The target is the SHSP domain-containing protein from Cylicocyclus nassatus.

Target sequence: MAKIVNDDSKLSISLNVKQFKPEELSVNLDGRTLKIEGKQEIKEENAYTVRTFVRQWRLPKKVDVEQLKSTLTEDGHLAVDAPKISKKTSTPRSIEIQKTAPPKENEKLNEH

Starting binder sequence: SLPVVPVKSPDELRRALRRLVREGKEALRVSIRYKSKADRDRFLKVLDDFLQENAKRKFYVPFEIIFKFIGKDTIIATIGRESYFNQ

Predicted structure:
Amino acid sequence: MAKIVNDDSKLSISLNVKQFKPEELSVNLDGRTLKIEGKQEIKEENAYTVRTFVRQWRLPKKVDVEQLKSTLTEDGHLAVDAPKISKKTSTPRSIEIQKTAPPKENEKLNEH
Amino acid sequence: SLPVVPVKSPDELRRALRRLVREGKEALRVSIRYKSKADRDRFLKVLDDFLQENAKRKFYVPFEIIFKFIGKDTIIATIGRESYFNQ
């Protein structure tokens, strides 16, 4: 079962992967698509057994994927964490009139 | 335990997997007897495609697959929700 924290400041995804060794796990990010996969192969006396899973999330645009980090805890949880980009509210503002140069720019938050 | 359902073709396996999801069941167990390496690989692709496509669903239920190669011609596969494997 995945545990997800998705609040205003961060995204955190935690999976219980205790049954998998670190080399049997992969964490991949393609654009905003996070994919976590596990594959373990076990040779038994009369059988060859494979256990496999795929989990995938589309990360919201507010998640700063460039700061995404993954860790595997000692108790077997794979955690993927990233901060969110802060919301910035456009603030109305006055444009200064420049006496010695043509007045130009202010507008960045005003037309859509 | 969960009965083993024989599937005769990759298309039949694909249909069984769709029923698993549609009916909300906890798990499906199938037996696959393949005739060649190429035939085996077609069945394995169905299983992998299922995991990949299910992971993309908006209201998906995560599945795991455990499968065993028995002898030179048989796979027994269990496709189940995480809760099924943790009982």
């Amino acid at each position: 079962m995945a545990k997800i924290v998705n609040d205003d400041s961060k995204l955190s995804i935690s999976l219980n992967v205790k049954q998998f060794k670190p080399e049997e796990l992969s964490v991949n990010l393609d654009g905003r698509t996070l994919k976590i996969e596990g594959k373990q192969e076990i040779k038994e006396e009369n059988a060859y057994t494979v256990r496999t899973f795929v989990r995938q999330w589309r990360l919201p645009k507010k998640v700063d994927v460039e700061q995404l980090k993954s860790t595997l805890t000692e108790d077997g949880h794979l955690a993927v964490d990233a901060p969110k980009i802060s919301k910035k509210t456009s603030t109305p503002r006055s444009i200064e009139i420049q006496k010695t140069a043509p007045p130009k720019e202010n507008e960045k938050l005003n037309e859509h | 335990s969960l009965p083993v359902v024989p599937v005769k073709s990759p298309d039949e396996l694909r249909r069984a997997l769709r029923r698993l999801v549609r009916e909300g069941k906890e798990a499906l167990r199938v037996s696959i007897r393949y005739k060649s390496k190429a035939d085996r690989d077609r069945f394995l692709k169905v299983l992998d495609d299922f995991l990949q496509e299910n992971a993309k669903r908006k209201f998906y239920v995560p599945f795991e697959i455990i499968f065993k190669f028995i002898g030179k011609d048989t796979i027994i596969a269990t496709i189940g929700r995480e809760s099924y494997f943790n009982q």

All structures and effects on binding described here are computed predictions, not laboratory measurements.

## Mutant 1: position 68

What happens if we change K to H at position 68, in the binder's second strand?

Prediction: The mutant ranks about level with the starting design, which remains the template for further mutations. K68 rests against target A47 and T49. Histidine gives up A47 but keeps touching T49 and adds a hydrogen bond to it, so the loss and the gain may roughly cancel.

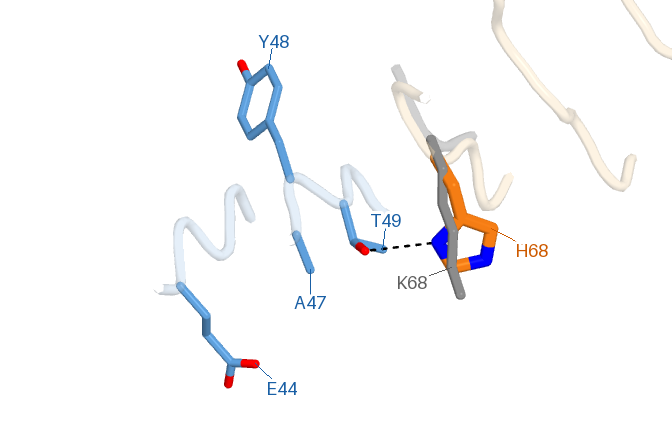
K to H at position 68, with the old side chain in gray, the new one in orange and target E44, A47, Y48 and T49 in blue. In every panel, a dashed line is a polar contact in that particular model; a bond that most other predictions lack is treated as absent in the text.

## Mutant 2: position 51

How does the complex respond to L to R at position 51, in the binder's second helix?

Prediction: This mutation is predicted to destabilize the complex severely, and it is dropped. L51 lies against target T52 and V54, whose methyl groups suit a hydrophobic partner. With arginine, the binder cannot be placed reliably on the target, so there are no new contacts to inspect. A long, charged side chain probably fits this nonpolar patch poorly.

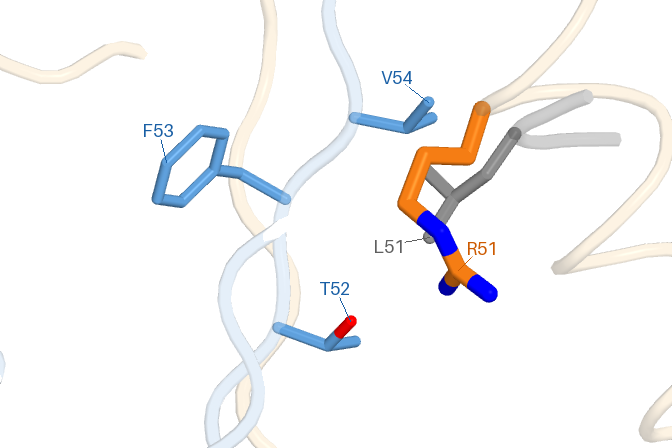
L to R at position 51, with target T52, F53 and V54.

## Mutant 3: position 52

One residue along the helix, what does Q to E at position 52 do?

Prediction: The mutant is a poorer predicted binder, so Q52 stays. The neutral amide of glutamine hydrogen bonds to both K35 and E37 of the target, and the residue also touches target V54. Glutamate forms a salt bridge with K35, but loses V54 and puts a negative charge beside E37. Repulsion and lost packing plausibly outweigh the new ion pair.

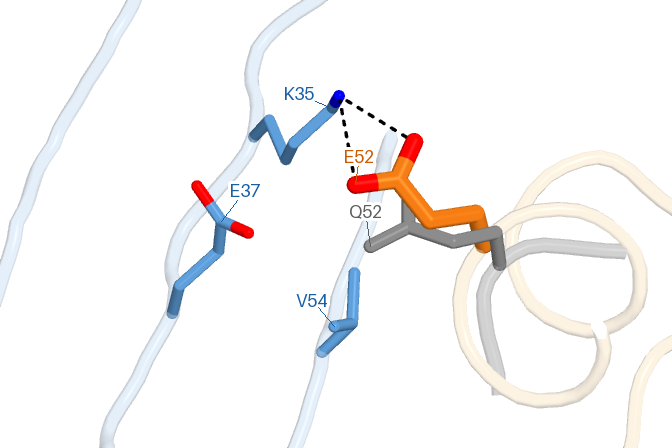
Q to E at position 52, with target K35, E37 and V54.

## Mutant 4: position 82

What follows from reversing a charge in a binder loop, with E to R at position 82?

Prediction: It ranks worse, and the template is unchanged. E82 hydrogen bonds to the backbone of target M1, whereas arginine bonds to target Q19 and the backbone of N16. Elsewhere, binder Y60 loses its hydrogen bond to target R55. The new bonds apparently do not make up for the ones given up.

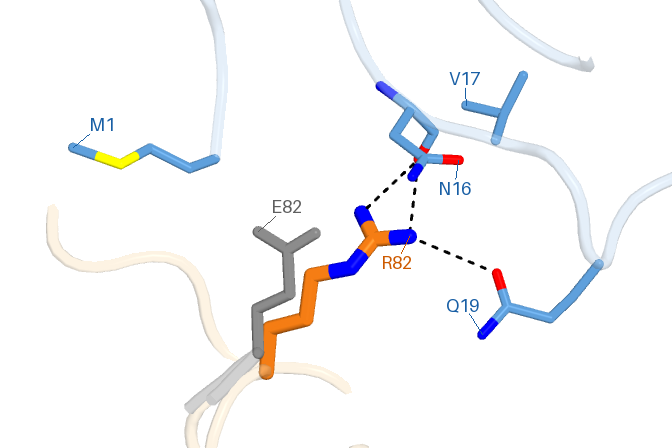
E to R at position 82, with target M1, N16, V17 and Q19.

## Mutant 5: position 60

Suppose we change Y to Q at position 60, in the loop before the binder's second strand. Which way does the ranking go?

Prediction: The mutant ranks better and becomes the template. Y60 leans on target R55 and hydrogen bonds to it, while glutamine bonds to the backbone of target Q56. A slimmer, flexible amide may be better able to reach this main-chain partner than a rigid aromatic ring.

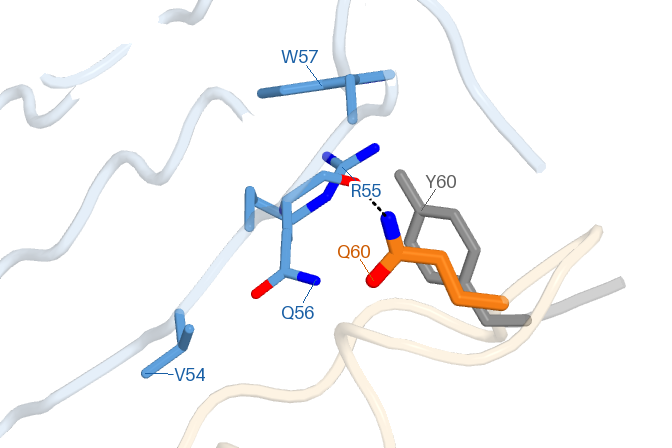
Y to Q at position 60, with target V54, R55, Q56 and W57.

## Mutant 6: positions 55 and 57

What should we expect from A to V at position 55, in the second helix, together with R to M at position 57, in the following loop?

Prediction: The pair is predicted to diminish binding sharply, and neither mutation is kept. A55 sits against target V54 and R55, while valine touches V54 and Q56. Binder L51 also loses target T52, which binder F67 now contacts. Position 57 has no lasting target contact with either side chain. The bulkier valine may displace the helix, but its effect cannot be separated from that of methionine.

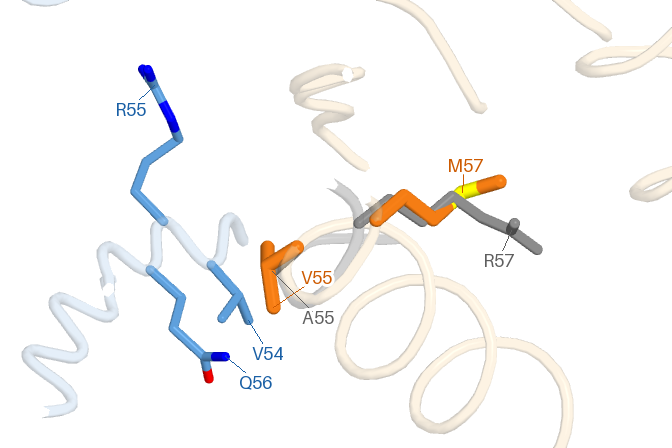
A to V at position 55 and R to M at position 57, with target V54, R55 and Q56.

## Mutant 7: position 67

What is the effect of removing a ring from the second strand, with F to I at position 67?

Prediction: Predicted binding is essentially unchanged, and the template keeps F67. Phenylalanine meets target V50 through both packing and a hydrogen bond between the backbones. Isoleucine, which is well suited to strands, loses the packing but retains the bond. This suggests that backbone pairing matters more here than the ring does.

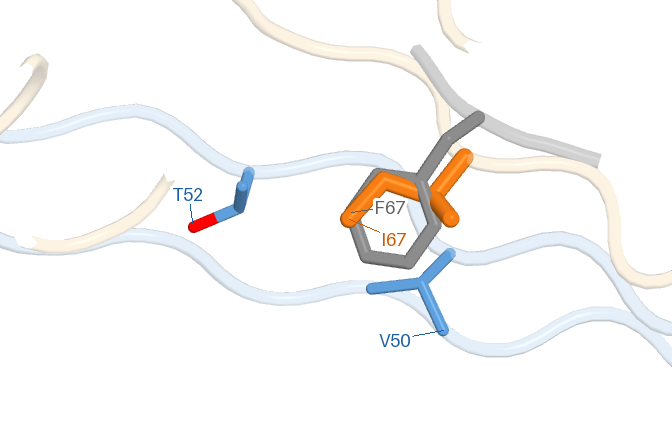
F to I at position 67, with target V50 and T52.

## Mutant 8: positions 46 and 73

How does the binder fare with V to A at position 46, in the second helix, and D to N at position 73, in a loop?

Prediction: This is a better predicted binder, and both mutations enter the template. Neither position is in steady contact with the target before or after, and binder Q52 even loses its hydrogen bond to target E37. The contacts therefore do not explain the gain. Alanine generally favors helices more than valine, and asparagine removes a charge, but neither can be credited alone.

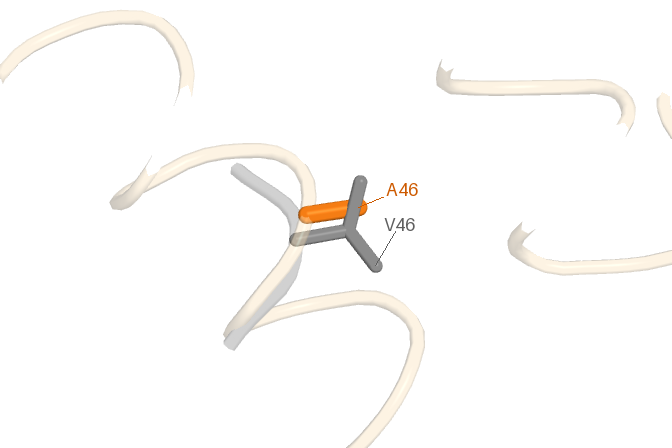
V to A at position 46, with no target residue near enough to be drawn.

## Mutant 9: position 68

What if the second strand loses a positive charge, through K to M at position 68?

Prediction: The ranking hardly moves, so K68 is retained. In this template lysine touches target A47, and methionine does the same. Together with the histidine result, this suggests that the interface has little need for a charge at this position.

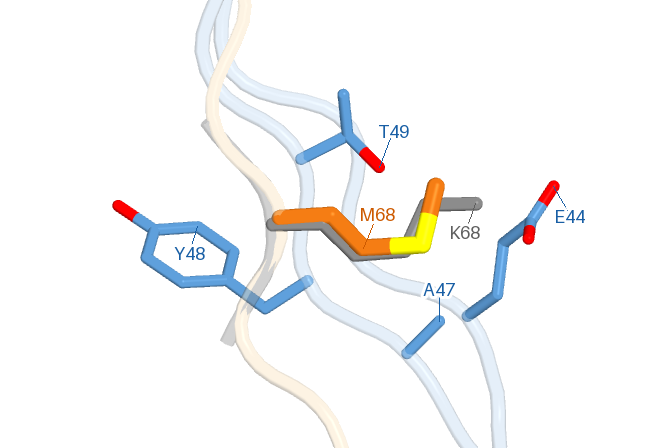
K to M at position 68, with target E44, A47, Y48 and T49.

## Mutant 10: position 64

Earlier in the same strand, what comes of E to R at position 64?

Prediction: The mutant ranks far worse and is set aside. E64 forms a salt bridge with target R51 and lies against target F53. Arginine keeps the F53 contact and finds a hydrogen bond to the backbone of target N16, but the salt bridge is gone. The likely cost is that R51 now has a positive neighbor in place of a complementary negative one.

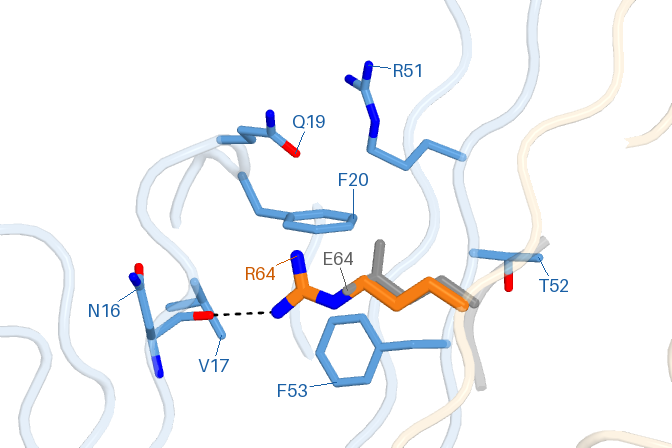
E to R at position 64, with target residues including N16, R51 and F53.

## Mutant 11: positions 66 and 67

How do two neighboring strand mutations, I to P at position 66 and F to V at position 67, affect the complex?

Prediction: They are predicted to destabilize it greatly, and the template stands. I66 nestles against target R51, whereas proline only grazes target T49, V50 and R51. V67 keeps the backbone bond to V50 without the packing, and binder E64 loses contact with target F53. Proline is the likelier cause, since it lacks a backbone NH and tends to distort strands, and isoleucine is tolerated at position 67. Still, neither mutation is tested alone.

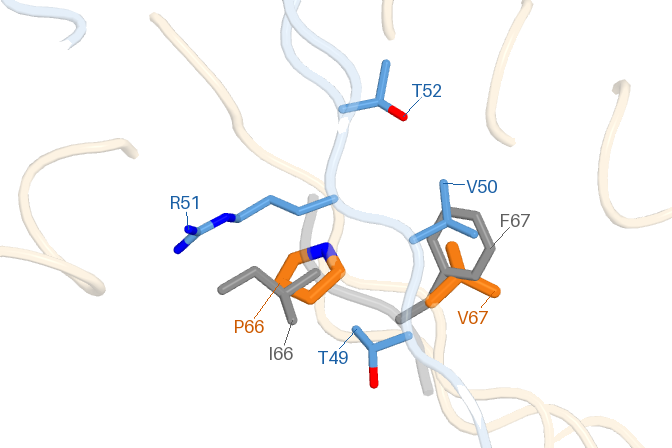
I to P at position 66 and F to V at position 67, with target T49, V50, R51 and T52.

## Mutant 12: position 62

Where the loop runs into the second strand, what does P to D at position 62 bring?

Prediction: The mutation is predicted to boost binding and is carried forward. P62 simply rests on target R55. With aspartate, binder positions 62 and 63 both make backbone hydrogen bonds to R55. Binder A55 also gains contact with target Q56, while binder K68 leaves target A47. Replacing the constrained proline with aspartate may let the backbone settle into a shape that suits R55.

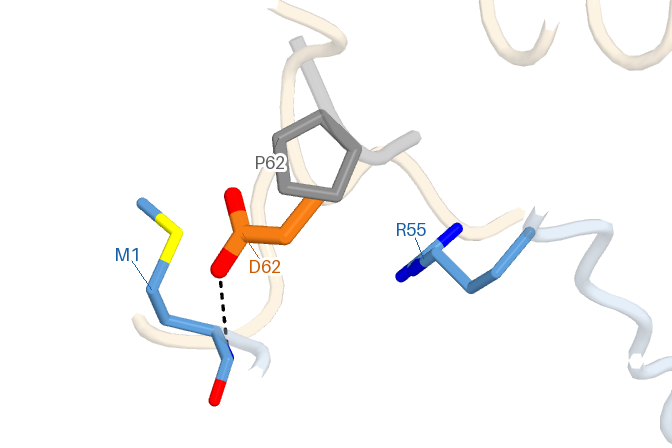
P to D at position 62, with target M1 and R55.

## Mutant 13: position 65

What happens with a small polar residue in the middle of the strand, I to S at position 65?

Prediction: Serine makes a far poorer predicted binder, so I65 stays. The backbone of I65 hydrogen bonds to that of target T52, but the mutant yields no trustworthy bound arrangement. Serine has the same backbone groups, so that bond alone does not explain the result. Perhaps the branched, hydrophobic isoleucine holds the strand in the shape needed for pairing.

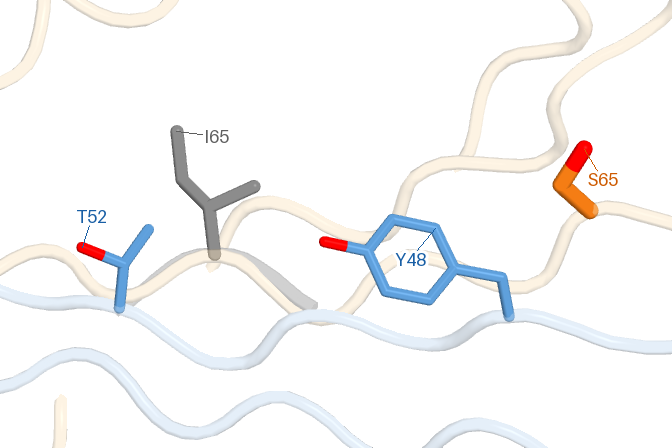
I to S at position 65, overlaid on the template's pose, with target Y48 and T52.

## Mutant 14: positions 52 and 65

What about Q to M at position 52 in the helix, combined with I to Q at position 65 in the strand?

Prediction: The combination ranks much worse and is not adopted. In the template, Q52 hydrogen bonds to target K35 and touches V54, while I65 pairs with target T52. The mutant's placement is too uncertain to assign contacts. Methionine cannot replace the amide's hydrogen bond, and glutamine, like serine, makes position 65 polar. Either change, or both, could be responsible.

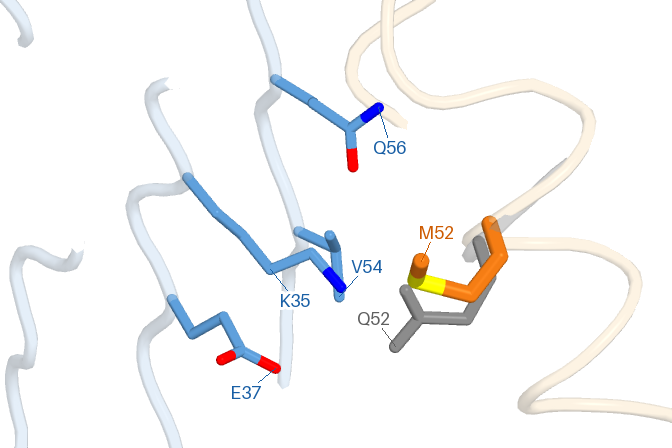
Q to M at position 52, overlaid on the template's pose, with target K35, E37, V54 and Q56.

## Mutant 15: positions 46 and 60

Where do we land with A to V at position 46, restoring the starting residue, plus Q to L at position 60?

Prediction: Binding is predicted to diminish, and the template keeps A46 and Q60. Q60 now touches target R55 as well as bonding to the backbone of Q56, and leucine maintains neither contact. Binder D62 trades its backbone bond to R55 for packing and a salt bridge, and binder A55 loses Q56. Losing the loop's hydrogen bonds is a plausible cause, though position 46 may contribute without touching the target.

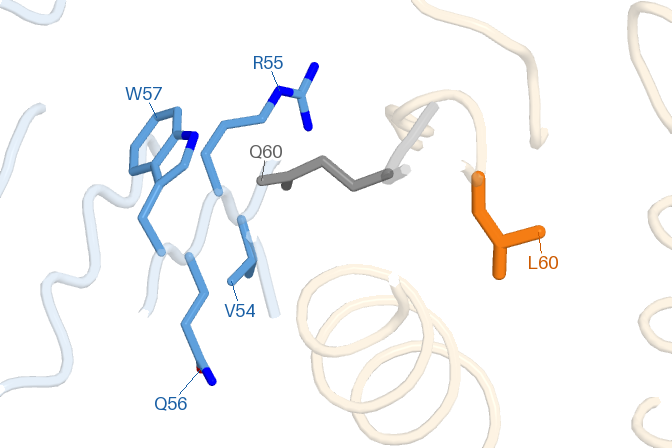
Q to L at position 60, with target V54, R55, Q56 and W57.

## Mutant 16: position 67

How does F to L at position 67 compare with the template?

Prediction: The two rank about the same, and F67 remains. Leucine preserves the backbone bond to target V50 but not the packing against it, and binder A55 loses contact with target Q56. As with isoleucine, an aliphatic side chain of this size seems sufficient.

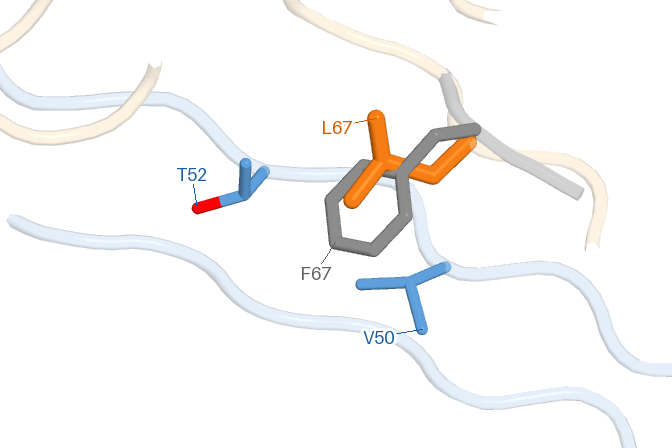
F to L at position 67, with target V50 and T52.

## Mutant 17: position 62

What results from exchanging one small polar loop residue for another, D to T at position 62?

Prediction: Threonine is predicted to destabilize the complex strongly, so D62 is kept. T62 touches target R55 and hydrogen bonds to it, but the backbone bonds from binder positions 62 and 63 disappear, as does the contact of binder A55 with target Q56. Threonine branches close to the backbone and may favor a different loop shape. Simply removing proline thus seems insufficient to explain the benefit of aspartate.

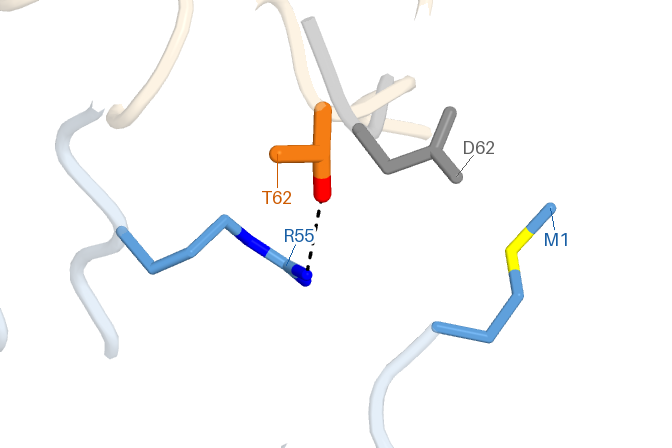
D to T at position 62, with target M1 and R55.

## What this target wants from a binder

The best design overall is mutant 12, which carries V to A at position 46, Y to Q at position 60, P to D at position 62 and D to N at position 73. It ranks far better than the starting design, and its interface is predicted with confidence.

Final binder sequence: SLPVVPVKSPDELRRALRRLVREGKEALRVSIRYKSKADRDRFLKALDDFLQENAKRKFQVDFEIIFKFIGKNTIIATIGRESYFNQ

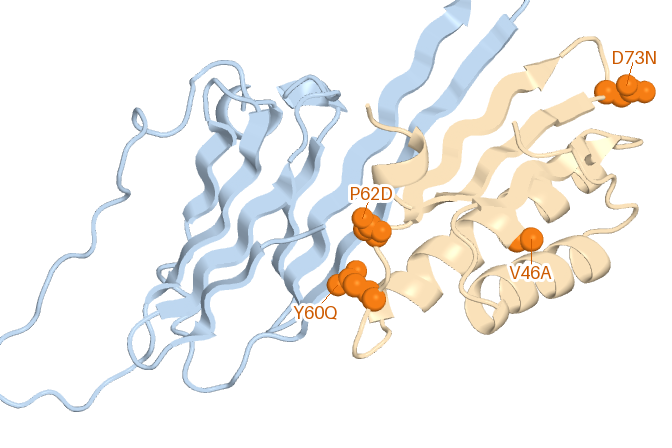
The whole final complex, with the target in pale blue, the binder in pale orange and the side chains that differ from the start as orange spheres.

The predictions favor a binder strand that pairs with the target's own, joining the backbones of binder I65, F67 and F69 to target T52, V50 and Y48. Along it, they favor hydrophobic isoleucine at positions 65 and 66, and a negative charge at position 64 to meet target R51. Position 67 accepts F, I or L, and position 68 accepts K, H or M.

On the binder's helix, the preferred residues are hydrophobic L51 against target T52 and V54, neutral Q52 bonding to target K35, and probably a small residue at position 55. In the loops, the predictions favor Q60 for the backbone of target Q56, E82 for the backbone of target M1, and D62, which joins binder F63 in backbone bonds to target R55. Binder A46 and N73 are favored as a pair, for reasons the contacts do not reveal.

The predictions argue against arginine at binder positions 51, 64 and 82, glutamate at 52, threonine at 62 and serine at 65. With less certainty, because they come in double mutants, they also disfavor valine at 55, leucine at 60, glutamine at 65 and proline at 66.